The target is a KTSC domain-containing protein from Marinobacter: MKEHEIRARREENRVDSVKIVRSPSNAHEWVILFKDIEGKTFFLISDDDHVCSYPNLDATVEALDALGFARAEVLF

The starting binder is a nanobody, numbered sequentially along its chain: QVQLVESGGGLVQAGGSLRLSCAASGLTFDDYNMGWFRQAPGKEREFVAAIYWGGEIMYADSVKGRFTISRDNSKNTQYLQMNSLKPEDTAVYYCAAEGETGALYPEDVDYWGQGTQVTVSS

This is the structural model for those sequences.
Amino acid sequence: MKEHEIRARREENRVDSVKIVRSPSNAHEWVILFKDIEGKTFFLISDDDHVCSYPNLDATVEALDALGFARAEVLF
Amino acid sequence: QVQLVESGGGLVQAGGSLRLSCAASGLTFDDYNMGWFRQAPGKEREFVAAIYWGGEIMYADSVKGRFTISRDNSKNTQYLQMNSLKPEDTAVYYCAAEGETGALYPEDVDYWGQGTQVTVSS
């Protein structure tokens, strides 16, 4: 799901939780996993349709803060 | 009871192609993250590809551009098309399913298939 879609769902109170997890395709990177109020999960996707991945937690947290999220769970 | 059954494995020469299938019973793909893992002798089980319930697709770097994951929800089946096969692709390939949340890590997989052997000769 792209940034504008996630912002819209957040503003409508339709995002239940946010998790920061290791990328399944590269364990040295982090990805953001959202869960909606219906229990469905989706990744943050860039405009070029790639799943967004980050080299460290600092970059990941900055991305979430820019999207307006106040908290997330980190799963190691 | 959930059951995942892989098929389509076999012996193939390097550069060849195989198509793996995984048929599911007792679950519907609409609600599950689905994927493929592989395990070579003496190595850990590793991620190959996933197709998530929302349609997002991921590949391991070692298979990008050669392997294609897809699914047919009407047949409750996922597929792995493997092209340009290399000897290092030799492994037992496992179908995996995880419900709810996650990124399809092996320790979080709810259901595994029995595996199908893929052998790539040089």

All structures and binding effects described here are computed, not measured in a laboratory.

Suppose we introduce p.Met58Ala into the binder. What happens to binding?

Predicted binding decreases sharply. In the starting design, our baseline until a mutant improves on it, Met58 of the CDR2 loop lies against target Pro24, Phe43 and Val51. Alanine is probably too short to reach across this hydrophobic patch, and the mutant has no reliable modelled position on the target.

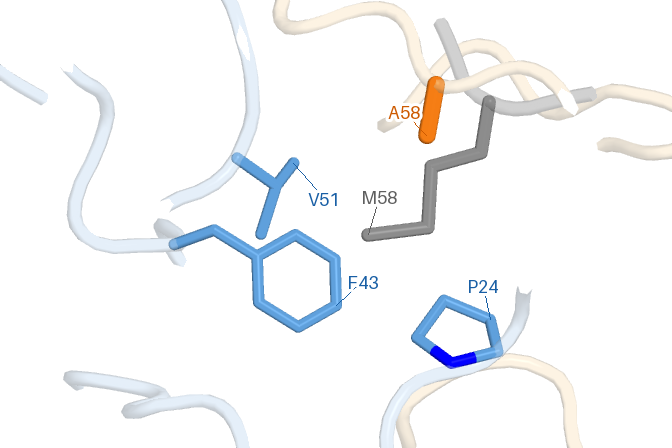
The p.Met58Ala site, with the old side chain in gray, the new one in orange, and target Pro24, Phe43 and Val51 in blue. Throughout, dashed lines are the polar contacts of just the one model drawn; the text goes by what most predictions agree on, which may be fewer bonds.

If we swap in p.Glu56Phe/p.Tyr105Trp, does the binder hold on any differently?

Yes, it is predicted to lose much of its hold. Binder Glu56 in CDR2 hydrogen-bonds to the backbone of target Phe43 and rests against Phe43 and Ile45. Binder Tyr105 in CDR3 bonds to the backbone of target Arg22 and meets Val21 and Pro24. The bulkier rings may disrupt these bonds, but the mutant cannot be placed confidently, and neither replacement can be blamed alone.

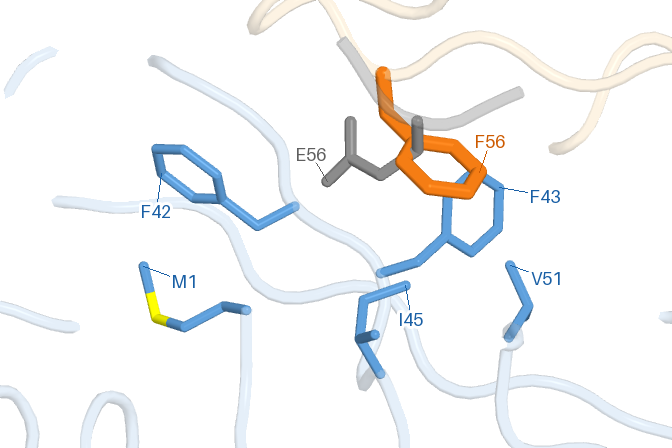
The p.Glu56Phe site with target Phe42, Phe43, Ile45 and Val51.

p.Tyr59Leu/p.Ala103Ser: keep or toss?

Toss; modelled binding worsens. Binder Tyr59 in CDR2 only grazes target Ser25, while Ala103 in CDR3 sits against target Phe43. A polar hydroxyl may suit that aromatic surface poorly, though the mutant's placement is uncertain and the lost tyrosine could also matter.

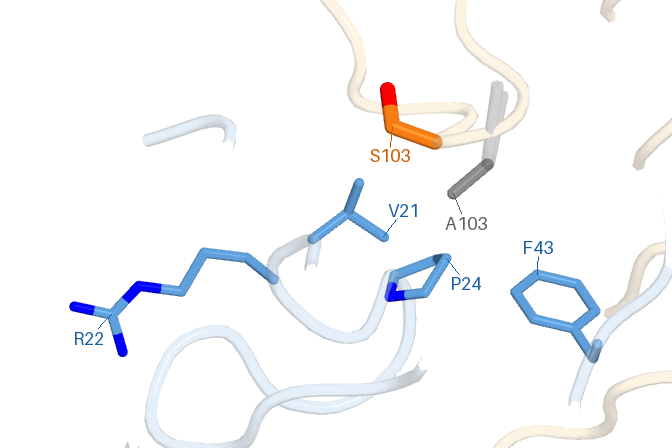
The p.Ala103Ser site with target Val21, Arg22, Pro24 and Phe43.

How is binding affected by p.Tyr52Gly?

Negatively, the prediction says. Binder Tyr52 in CDR2 leans on target Phe43. Glycine removes the side chain and makes the backbone more flexible, either of which could explain why no clear binding arrangement emerges.

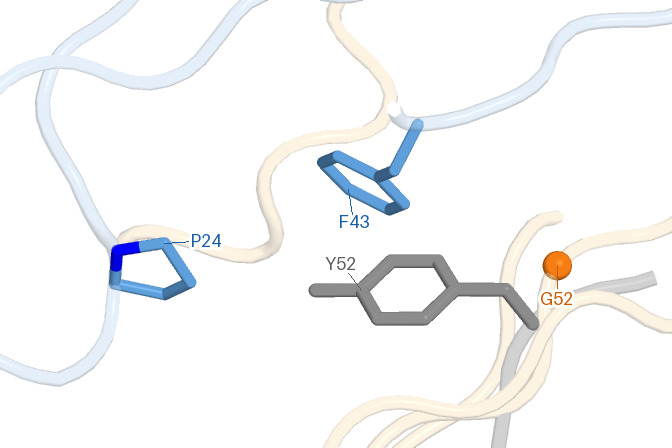
The p.Tyr52Gly site with target Pro24 and Phe43.

Does p.Thr101Ala/p.Tyr105Asp hurt or help?

It hurts predicted binding badly, leaving no dependable complex. Binder Thr101 in CDR3 only brushes target Thr41, so Tyr105 has more to lose. A short, charged aspartate seems ill suited to covering target Val21 and Pro24 or reaching the Arg22 backbone, although its effect is not isolated here.

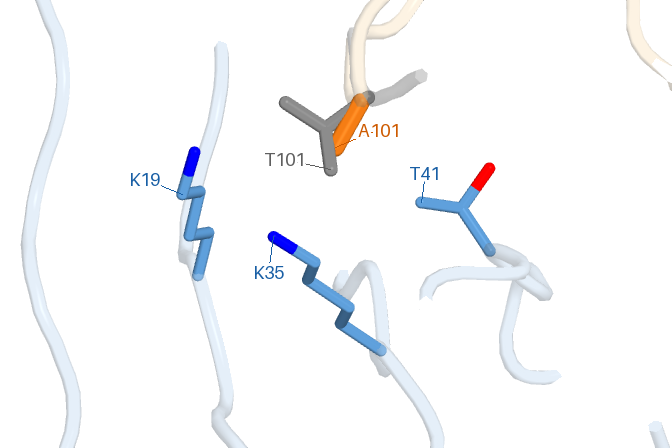
The p.Thr101Ala site with target Lys19, Lys35 and Thr41.

Is p.Asp31Ser/p.Tyr52His worth it?

Probably not; binding is predicted to fall. Binder Asp31 in CDR1 forms a salt bridge with target Lys40, which neutral serine cannot maintain. Histidine offers target Phe43 a smaller, more polar ring than tyrosine does. Either loss could contribute, and the mutant's own contacts remain uncertain.

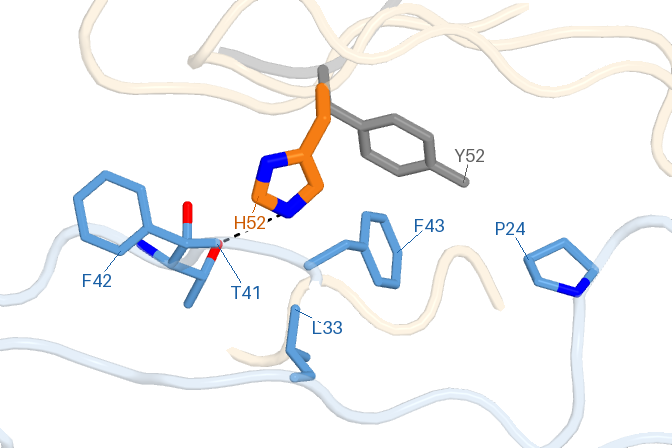
The p.Tyr52His site with target Pro24, Leu33, Thr41 and Phe43.

What happens to binding if we introduce p.Tyr52Ala?

Computed binding drops steeply, with no convincing fit to the target. Like glycine, alanine takes away the ring that meets target Phe43. Since it does so without adding glycine's flexibility, the side chain itself appears to matter.

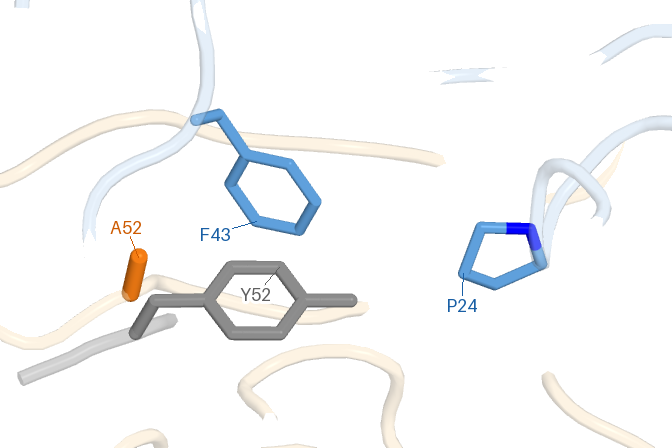
The p.Tyr52Ala site with target Pro24 and Phe43.

Does p.Asp30Ser/p.Thr101Asn change the binder's hold?

Yes, it is predicted to hold on far better, and this mutant becomes the baseline. Where threonine only brushed target Thr41, Asn101 rests against it and hydrogen-bonds to the backbone of target Gly39 and Thr41, a job that suits an amide. Binder position 30 in CDR1 makes no lasting contact before or after, so Asn101 is the likelier contributor, though it is not tested alone.

Elsewhere, binder Ile57 gains backbone-to-backbone hydrogen bonds with target Asp49 and Val51, plus contact with His50. Binder Trp53 stops packing against target Thr41, as does Met58 against target Phe43.

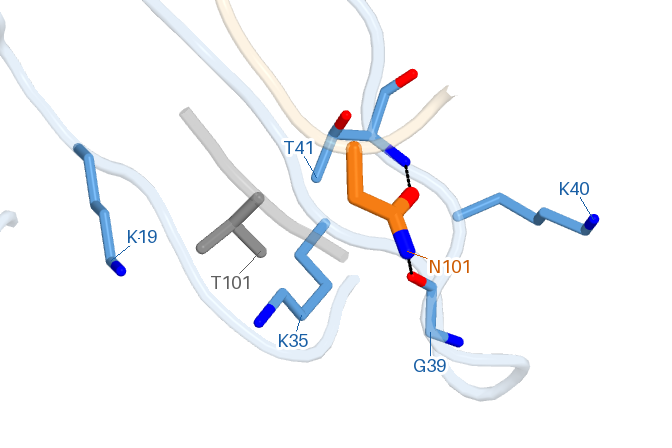
The p.Thr101Asn site with target Gly39, Lys40 and Thr41.

Should we keep or toss p.Gly102Phe/p.Ala103Met?

Toss; predicted binding is much worse. In the binder's CDR3, Gly102 skims target Thr41 and Phe43, and Ala103 lies against that same ring. Large side chains may crowd this close approach, but there is no trustworthy model of the mutant complex to show a clash.

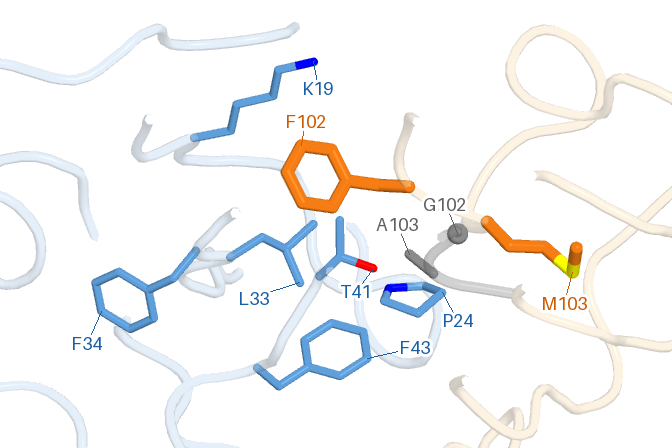
The p.Gly102Phe/p.Ala103Met sites with target Pro24, Leu33, Thr41 and Phe43.

How does p.Tyr52Lys/p.Gly102Tyr affect binding?

Very negatively in the prediction, which finds no settled way to bind. Lysine trades the aromatic partner of target Phe43 for a flexible, charged chain, while tyrosine adds bulk where glycine skimmed target Thr41 and Phe43. Both are plausible causes.

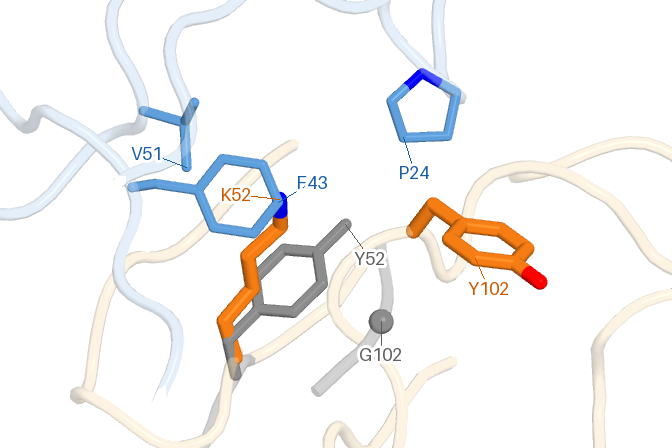
The p.Tyr52Lys/p.Gly102Tyr mutant laid onto the baseline's pose, with target Pro24, Phe43 and Val51.

Does p.Ile57Leu help or hurt?

It helps predicted binding and joins the baseline. This CDR2 residue keeps its backbone bonds to target Asp49 and Val51 and its contact with His50, and now also packs against Asp49. Leucine branches farther from the backbone than isoleucine, which may fit this target loop better. The gain comes even though binder Asn101 loses its hydrogen bond to target Thr41.

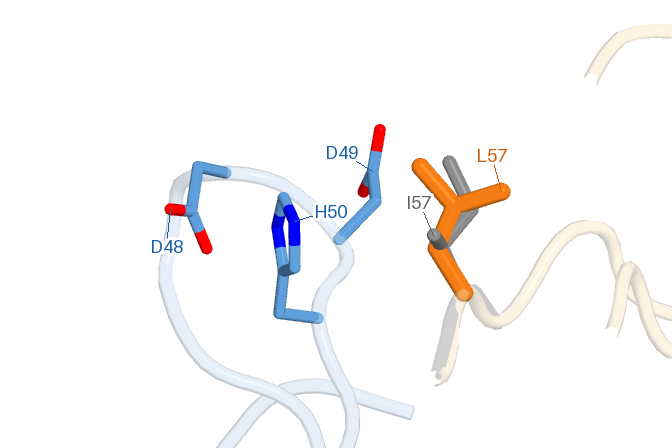
The p.Ile57Leu site with target Asp48, Asp49 and His50.

Would p.Leu104Gly be worthwhile?

Probably not; a large fall in binding is predicted, with no reliable placement. Binder Leu104 makes only glancing contact with target Pro24, so the contacts do not explain the size of the loss. Leucine may help hold CDR3 in a shape that glycine loosens.

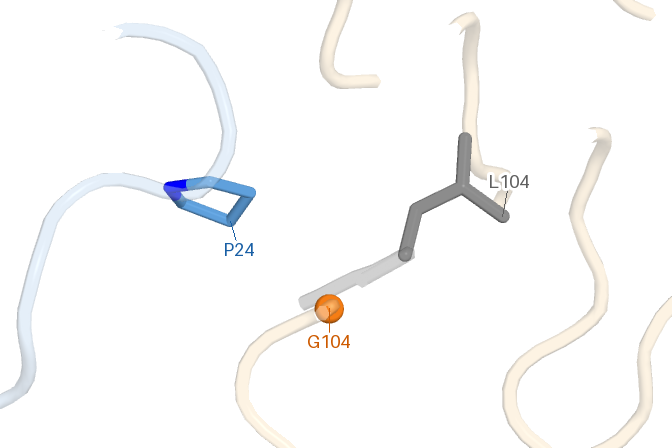
The p.Leu104Gly site with target Pro24.

Say we introduce p.Tyr52Val. What happens?

Predicted binding decreases greatly, and the mutant finds no clear seat. In this baseline, binder Tyr52 touches both Phe43 and Val51 of the target. Valine is hydrophobic but short, suggesting that the position also needs the reach or flat face of a large ring.

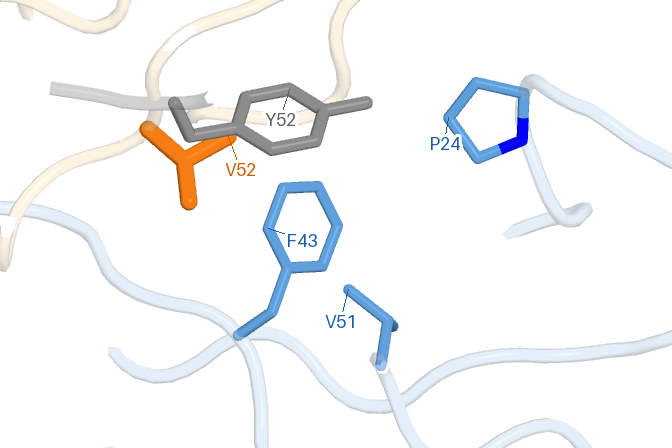
The p.Tyr52Val site with target Pro24, Phe43 and Val51.

With p.Trp53Ser/p.Tyr59Asn swapped in, does the binder hold on differently?

Yes, its modelled hold weakens. Ser53 in CDR2 retains tryptophan's contact with target Lys40 and a hydrogen bond to the Thr41 backbone. However, binder Tyr59 now rests on target His50, whereas Asn59 merely grazes target Ser25.

The binder also shifts. Its Ser30 backbone bonds to target Lys40, Asp31 gains a salt bridge to that lysine, and Gly54 pairs backbones with target Thr41. Meanwhile, binder Leu57 loses its backbone bond to target Asp49 and its packing against Asp49 and His50. The new polar contacts apparently do not make up for loosening that loop.

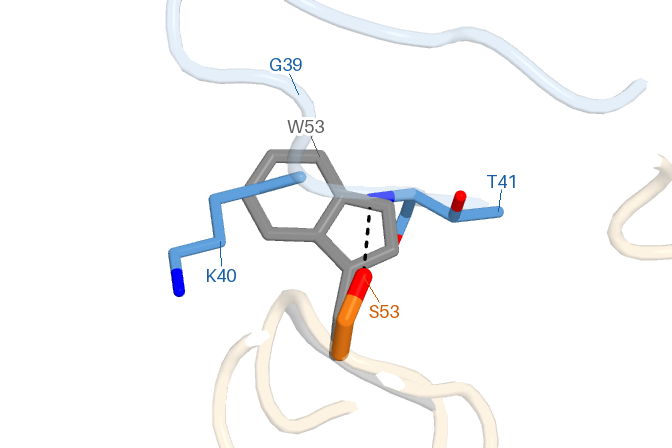
The p.Trp53Ser site, with the old binder laid onto the new pose, beside target Gly39, Lys40 and Thr41.

p.Glu56Lys/p.Leu104Met: keep or toss, binding-wise?

Toss; computed binding worsens greatly, and the new contacts are unresolved. Lysine reverses the charge of binder Glu56 and may forfeit its hydrogen bond to the target Phe43 backbone. Methionine alters the leucine beside target Pro24, a position already seen to be sensitive, so either could be responsible.

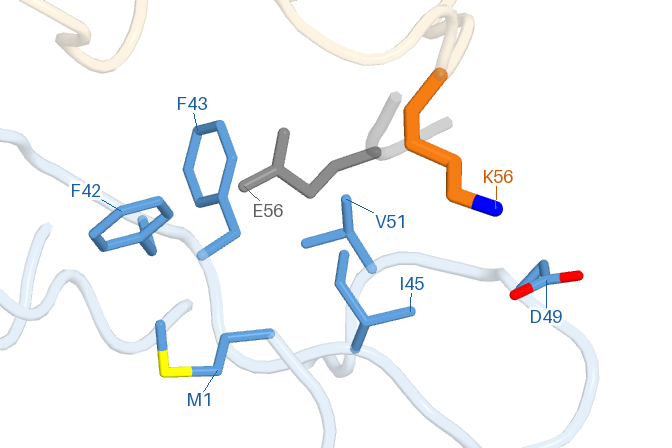
The p.Glu56Lys site with target Phe43, Ile45, Asp49 and Val51.

How is binding affected by p.Ala103Pro?

Positively, by prediction, and the replacement is carried forward. Proline meets target Pro24 and Phe43, just as alanine does in the baseline. Its compact, nonpolar ring may fill the space better or stiffen CDR3 in a useful shape. Binder Trp53 also regains its packing against target Thr41, while Asn101 loses its own.

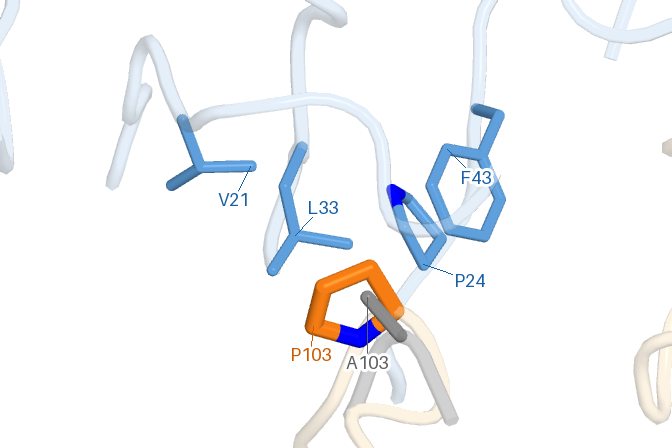
The p.Ala103Pro site with target Val21, Pro24, Leu33 and Phe43.

Which design comes out best overall?

The one carrying p.Asp30Ser/p.Ile57Leu/p.Thr101Asn/p.Ala103Pro, which has a confidently modelled interface and is predicted to bind far better than the start: QVQLVESGGGLVQAGGSLRLSCAASGLTFSDYNMGWFRQAPGKEREFVAAIYWGGELMYADSVKGRFTISRDNSKNTQYLQMNSLKPEDTAVYYCAAEGENGPLYPEDVDYWGQGTQVTVSS

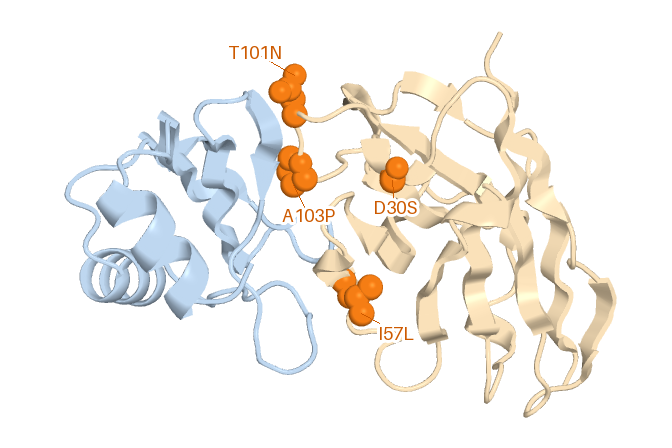
The whole final complex, with the target in pale blue, the binder in pale orange, and side chains that differ from the start as orange spheres.

What does this target want from a binder?

The predictions favor close coverage of the target's hydrophobic patch at Pro24, Phe43 and Val51. The binder supplies a large aromatic ring at Tyr52, a long nonpolar chain at Met58 and a compact ring at Pro103, with Tyr105 and framework Phe47 also meeting target Pro24.

Around that patch, they favor hydrogen bonds to the target's backbone: binder Trp53 to Thr41, Glu56 to Phe43, and Tyr105 to Arg22. Binder Leu57 pairs backbones with target Asp49 and Val51, and joins Tyr59 against target His50. Binder Ser30 and Asn101 are favored as a pair, although the asparagine's initial contacts do not all persist.

The predictions disfavor shrinking binder Tyr52, Met58 or Leu104. Less certainly, because the evidence comes from paired replacements, they also warn against bulk at position 102, a long or polar side chain at 103, replacing Glu56 or Tyr105, and trading contact with the target's Asp49–Val51 loop for polar contacts elsewhere.